Researcher: The binder covers a surface of loops, helical residues and a stretch of strand, reaching to the C-terminal tail of a ThiS family protein from Chloroflexota.

The target sequence is: MSVKVNVHYFLPHLTRDQDIVEVYGNTVDECLEQFISEYPKAREWLFREDGNLSNLVDVRVNLESSEPEGLAKPVKDGDEILLVMMISGG

The starting 91-residue minibinder is: STQELLDELKRAVKEGKITPKVKKDMRRLYAEVKEMSKRPLTPSQRRFVNYTLGLSIIALDMVDASTDKKRIHSLSEQAIRLLEMILDMLN

Here is the predicted structure of the unmutated complex.
């Protein structure tokens, strides 16, 4: 069983227009790192140089906010991580 | 070129110089990227462009509405980055 990374609303050229990438991991961070291992160019857009998630990306697990845990949020087999472009008020 | 305009704007924002000219140039970048995106795209690429252009113009409108320098800087950086993502896809 695996976790789905849904990129329907994220940089489609990086995944050759695939909307769903299946990965393994126990947290959002682990799943995103595995996603980046398959699509290395995605790192530049997902993470800042300091290692924190870009403020332009909202991460949802089964459509629910990943806050307050953020990247540490636990996930399980069959979960879906949705990446959505966003703006923040600063 | 559009890439040169993007590069100039990235430098201006990094230096914290969000002048009226910089604001005008960010809207010019938006217009140029929007025009470049009128070429044939896949359905998922069209969806991304439409969504991301929408976010970028909202950010630019918020820059114009704000008087807070830190907020102006953050939103300008975000708008430019969103437009850069589209250019990356178009290149």
């Amino acid at each position: 069983m695996s976790v789905k990374v849904n990129v329907h609303y994220f940089l489609p050229h990086l995944t050759r227009d695939q909307d769903i990438v299946e990965v393994y991991g126990n947290t959002v961070d682990e799943c995103l790192e595995q996603f980046i291992s398959e699509y290395p160019k995605a790192r530049e857009w997902l993470f800042r140089e300091d290692g924190n998630l870009s403020n332009l990306v909202d991460v949802r697990v089964n459509l629910e906010s990943s806050e307050p845990e953020g990247l540490a949020k636990p996930v399980k087999d069959g979960d879906e991580i949705l990446l959505v472009m966003m703006i923040s008020g600063g | 070129s559009t890439q040169e305009l993007l590069d100039e704007l990235k430098r201006a924002v990094k230096e914290g110089k969000i002048t009226p000219k910089v604001k005008k140039d960010m809207r010019r970048l938006y217009a140029e990227v929007k025009e470049m995106s009128k070429r044939p795209l896949t359905p998922s690429q069209r969806r991304f462009v439409n969504y991301t252009l929408g976010l970028s113009i909202i950010a630019l409108d918020m820059v114009d509405a704000s008087t807070d320098k830190k907020r102006i800087h953050s939103l300008s950086e975000q708008a430019i980055r969103l437009l850069e993502m589209i250019l990356d896809m178009l290149n």

Modeller: It engages mainly through helices 3 and 4. Every structure and binding outcome here is computed, not measured.

Researcher: Where does the D88→Q mutant land relative to the start?

Modeller: Below it in predicted binding. On helix 4, D88 hydrogen-bonds to target H13 and rests against target W45. Glutamine keeps only the packing, so the lost bond probably matters.

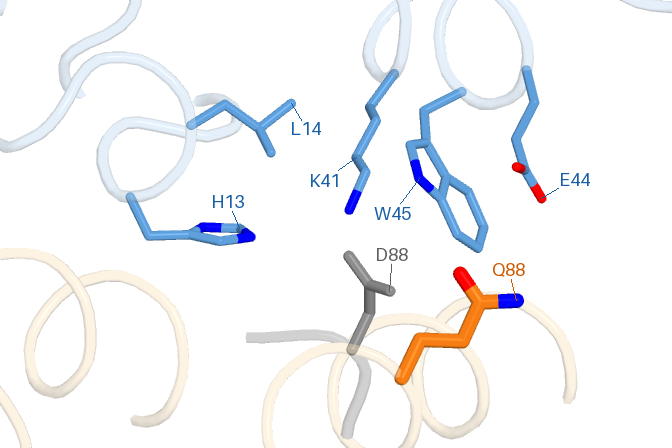
D88→Q near target H13 and W45, with the old side chain gray, the new one orange and target residues blue. In every panel, a dashed line is a polar contact in that particular model; the discussion ignores those that don't recur across predictions.

Researcher: Does L75→Y improve complementarity?

Modeller: No, predicted binding is about unchanged, so the start remains the running best. This helix 4 leucine grazes target S88, while tyrosine lies against target G89 without evident benefit.

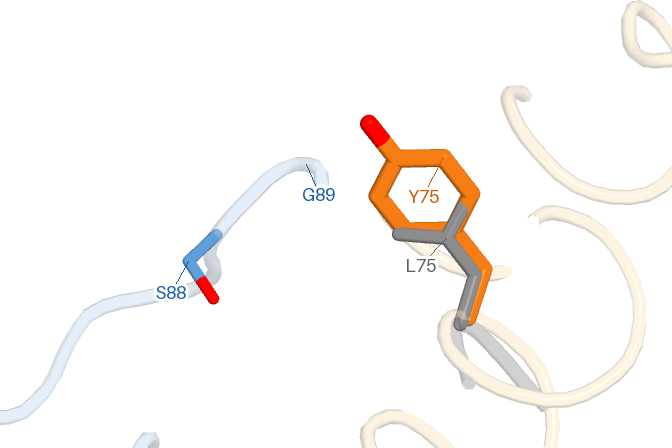
L75→Y beside target S88 and G89.

Researcher: If the binder carried F48→L, would binding get stronger?

Modeller: No, it is predicted to weaken. On helix 3, F48 covers target F10, L11 and P12. Leucine misses the first, suggesting that the aromatic ring's reach matters. Binder T42 also loses its hydrogen bond to target D17.

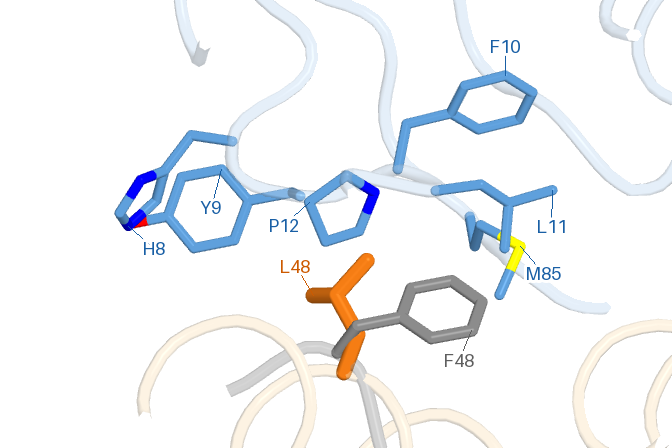
F48→L with target F10, L11 and P12.

Researcher: Briefly: S44→K + T52→E + L82→V + E84→W and binding?

Modeller: Greatly impaired, in the prediction. Originally S44 meets target P12, T52 skims target M85, L82 contacts target L56, and E84 lies against target W45. The mutant cannot be placed reliably, and no single edit can be blamed.

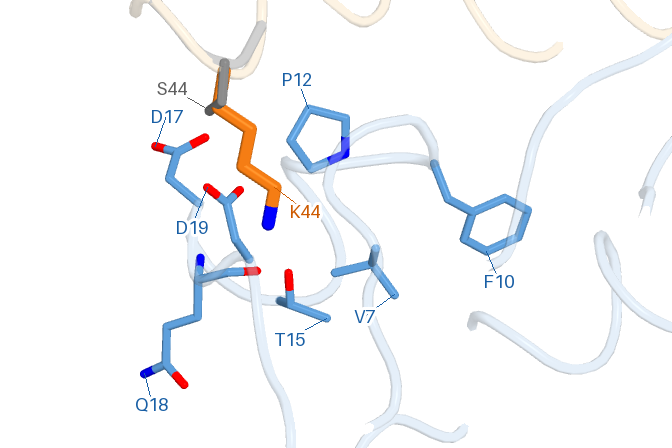
S44→K near target P12 and D17, overlaid on the earlier design's pose.

Researcher: Would A59→Q disrupt binding, enhance it or neither?

Modeller: Severe disruption is predicted. This helix 3 alanine sits against target I87. Glutamine may be too large there, though the mutant's position is too uncertain to tell.

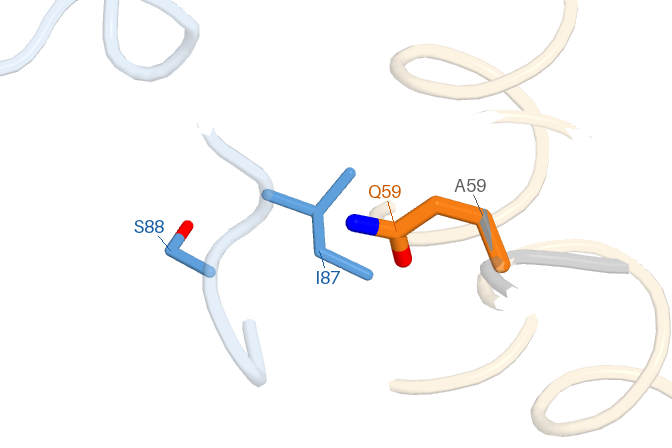
A59→Q near target I87 and S88, overlaid on the earlier design's pose.

Researcher: What happens when the binder carries M89→Y?

Modeller: Expected binding deteriorates sharply, with no dependable bound arrangement. Methionine, late in helix 4, touches target H13, and a rigid ring may not fit where that flexible chain does.

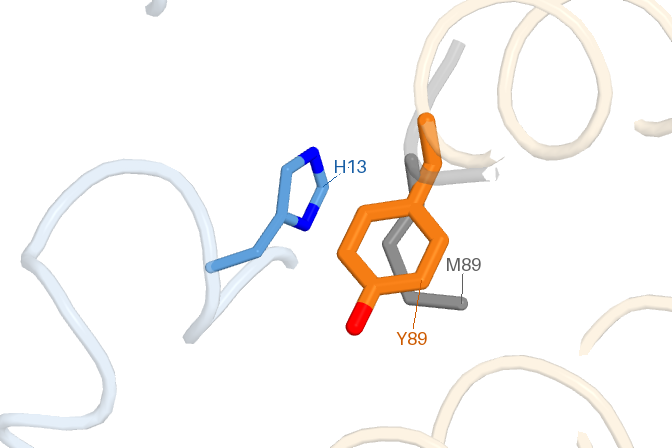
M89→Y beside target H13.

Researcher: Where does the Q45→Y mutant land?

Modeller: Above the start in predicted binding, making it the running best. On helix 3, glutamine only brushes target P12, H13 and D17, whereas tyrosine packs against all three. That apparently outweighs losing T42's hydrogen bond to target D17 and R47's salt bridge to target D19.

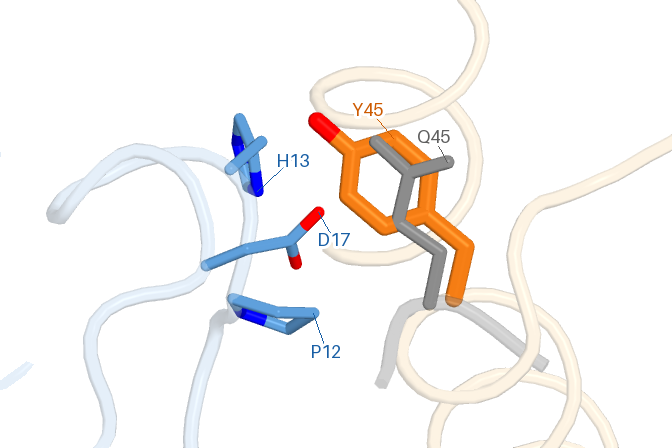
Q45→Y with target P12, H13 and D17.

Researcher: Does E84→K improve complementarity?

Modeller: No, modelled binding worsens. On helix 4, lysine turns a like-charge encounter with target E44 into a salt bridge. However, binder R81 loses its own bridge to that glutamate, and binder D88 loses its contacts with target H13 and W45. The neighbours' losses seem to exceed the local gain.

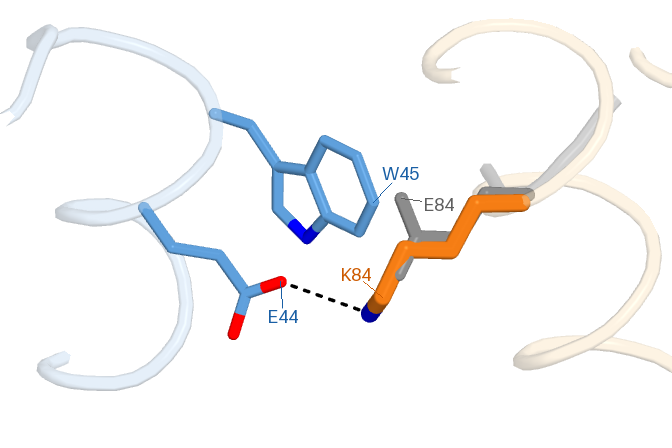
E84→K beside target E44 and W45.

Researcher: With A59→S, would binding get stronger?

Modeller: No, it is expected to weaken. Serine hardly reaches target I87, which alanine packs against. Its hydroxyl presumably suits that hydrocarbon side chain poorly, so smallness alone seems insufficient.

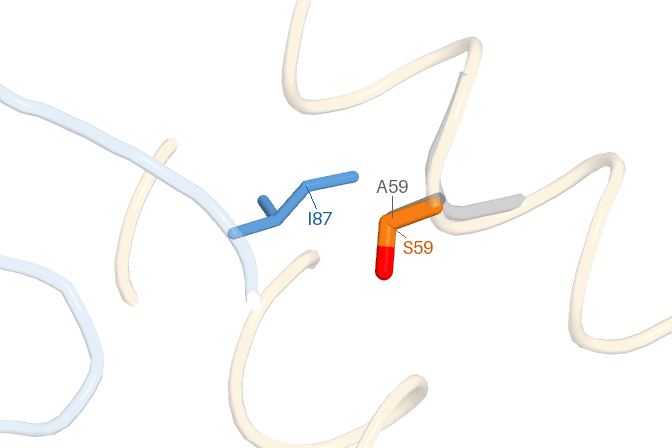
A59→S beside target I87.

Researcher: Briefly: T42→R + A59→T + M85→F + M89→Q and binding?

Modeller: Heavily impaired, as modelled, with no trustworthy placement. Beforehand, loop residue T42 grazes target D17, and A59 meets target I87. Binder M85, on helix 4, nestles among target L11, W45 and M85, while M89 touches target P12 and H13. Several packing sites change together, so their effects cannot be separated.

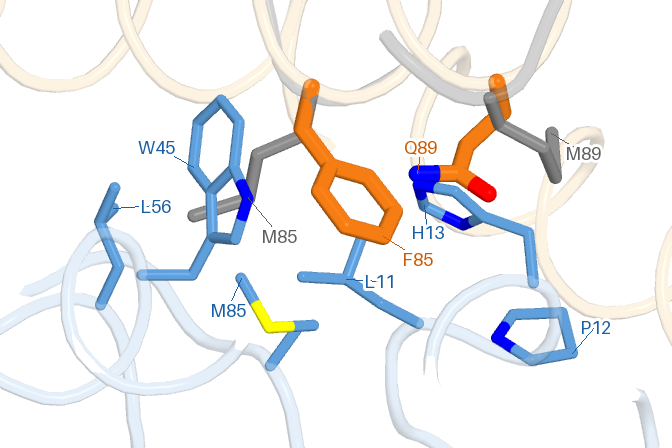
M85→F + M89→Q near target L11, H13, W45 and M85, overlaid on the earlier design's pose.

Researcher: Would Y45→F disrupt binding, enhance it or neither?

Modeller: Predicted binding is badly disrupted. Tyrosine covers target P12, H13 and D17, but the phenylalanine mutant has no reliable docking. Only the hydroxyl is removed, so it seems important, although the contacts do not explain so large a drop.

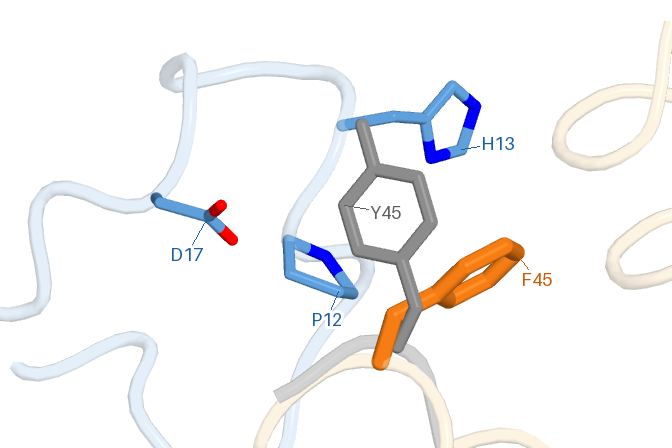
Y45→F near target P12, H13 and D17, overlaid on the earlier design's pose.

Researcher: What happens with A59→W?

Modeller: Computed binding falls steeply, and the binder's placement becomes uncertain. Tryptophan probably cannot fit where alanine's methyl meets target I87, consistent with the glutamine result.

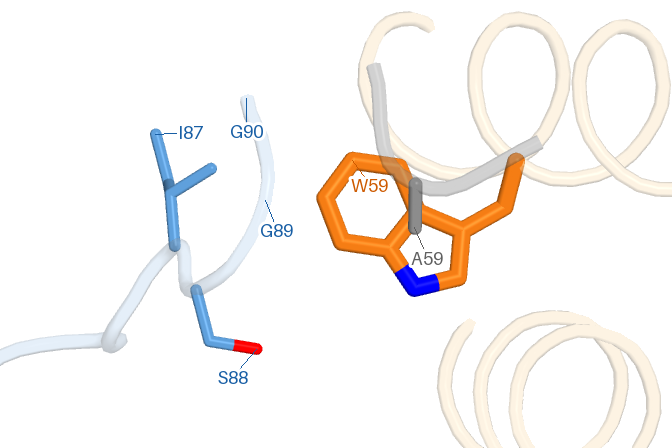
A59→W with target I87, S88, G89 and G90.

Researcher: Where does the I58→Q mutant land relative to the running best?

Modeller: Above it in the predictions, so Q58 is carried forward with Y45. Both side chains contact target I87 from helix 3, which leaves the gain unexplained.

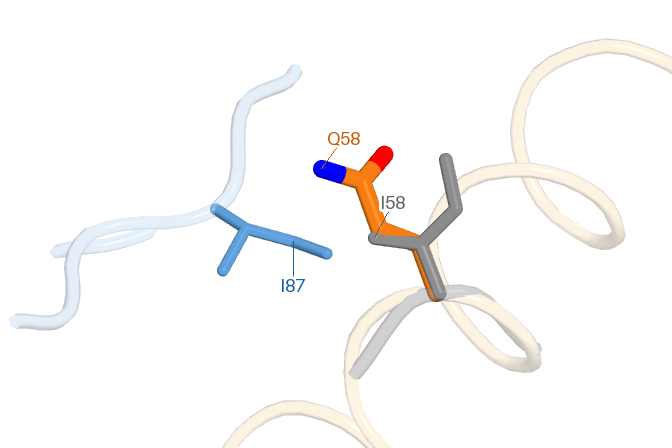
I58→Q beside target I87.

Researcher: Does T42→K + R47→L + R71→Q + D88→L improve complementarity?

Modeller: No, predicted binding worsens. K42 gains a salt bridge to target D17, and position 71 on helix 4 trades contact with target G90 for a hydrogen bond to target G89's backbone. But the leucines remove the hydrogen bonds from R47, on helix 3, to target H8 and from D88 to target H13. Those losses plausibly dominate, though neither is isolated here.

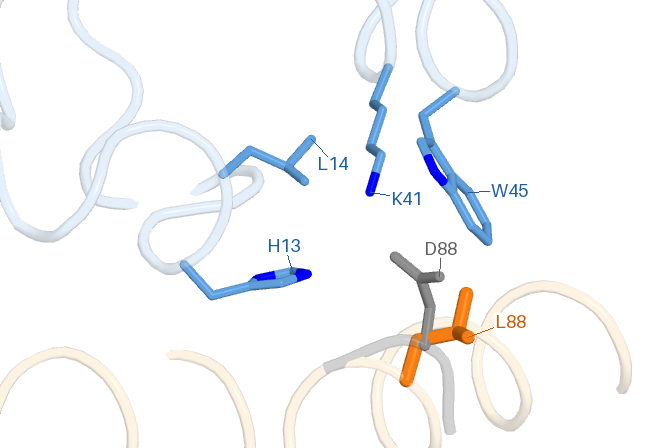
D88→L near target H13 and W45.

Researcher: If the binder carried Y51→N + S74→N + L75→Y + M89→V, would binding get stronger?

Modeller: Yes, it is predicted to strengthen, and this becomes the running best. On helix 4, N74 and Y75 replace glancing contacts with packing against target G89 and hydrogen bonds to its backbone, which glycine leaves accessible. Y75 also meets target S88. On helix 3, N51 gives up tyrosine's hydrogen bond and packing with target M85, while V89 keeps target H13 but loses target P12. The added tail contacts may explain the gain, but L75→Y alone is neutral in the starting design, and no single edit can take credit.

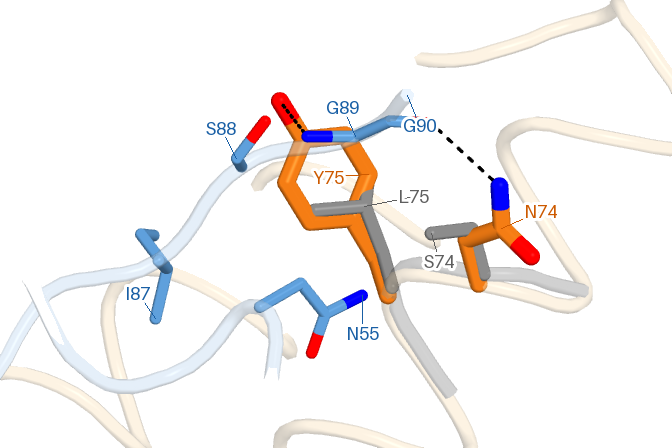
L75→Y + S74→N with target N55, S88 and G89.

Researcher: Briefly: R81→T and binding?

Modeller: Little predicted effect, and R81 stays. On helix 4, threonine still packs against target W45 and L56 but loses arginine's salt bridge and hydrogen bond to target E44, suggesting that those polar contacts are dispensable.

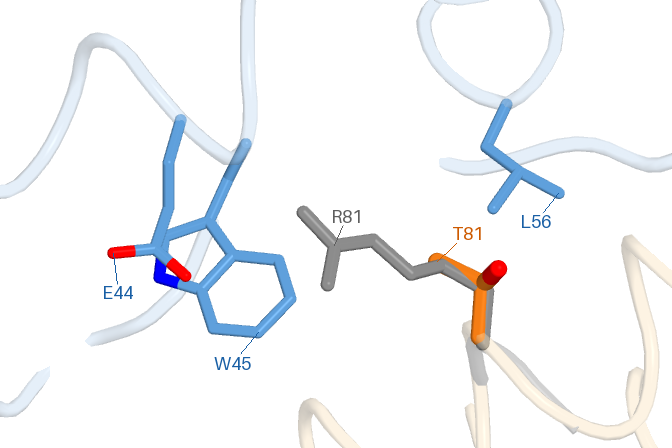
R81→T with target E44, W45 and L56.

Researcher: Which design is best overall?

Modeller: The one carrying Q45→Y + Y51→N + I58→Q + S74→N + L75→Y + M89→V. Its interface is confidently modelled, and its predicted binding is far better than the start's.

Its sequence is: STQELLDELKRAVKEGKITPKVKKDMRRLYAEVKEMSKRPLTPSYRRFVNNTLGLSIQALDMVDASTDKKRIHNYSEQAIRLLEMILDVLN

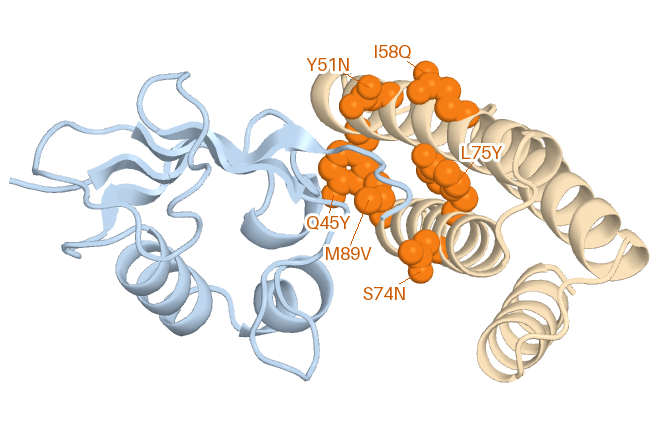
The final complex, with the target pale blue, the binder pale orange and side chains that differ from the start as orange spheres.

Researcher: What does this target want from a binder?

Modeller: The predictions favor aromatic cover around target P12, with phenylalanine at binder position 48 and specifically tyrosine at 45. They favor hydrogen-bonding partners for the histidines: D88 for target H13 and, less certainly, R47 for target H8. Near target I87, they prefer small, nonpolar alanine at 59 and glutamine over isoleucine at 58. N74 and Y75 along the target's tail are favored as a set with N51 and V89. Binder L55, L82 and M85 supply hydrophobic packing, though none is tested alone.

The predictions argue against larger or polar residues at 59, tyrosine at 89 and lysine at 84, where a new salt bridge comes with lost contacts nearby.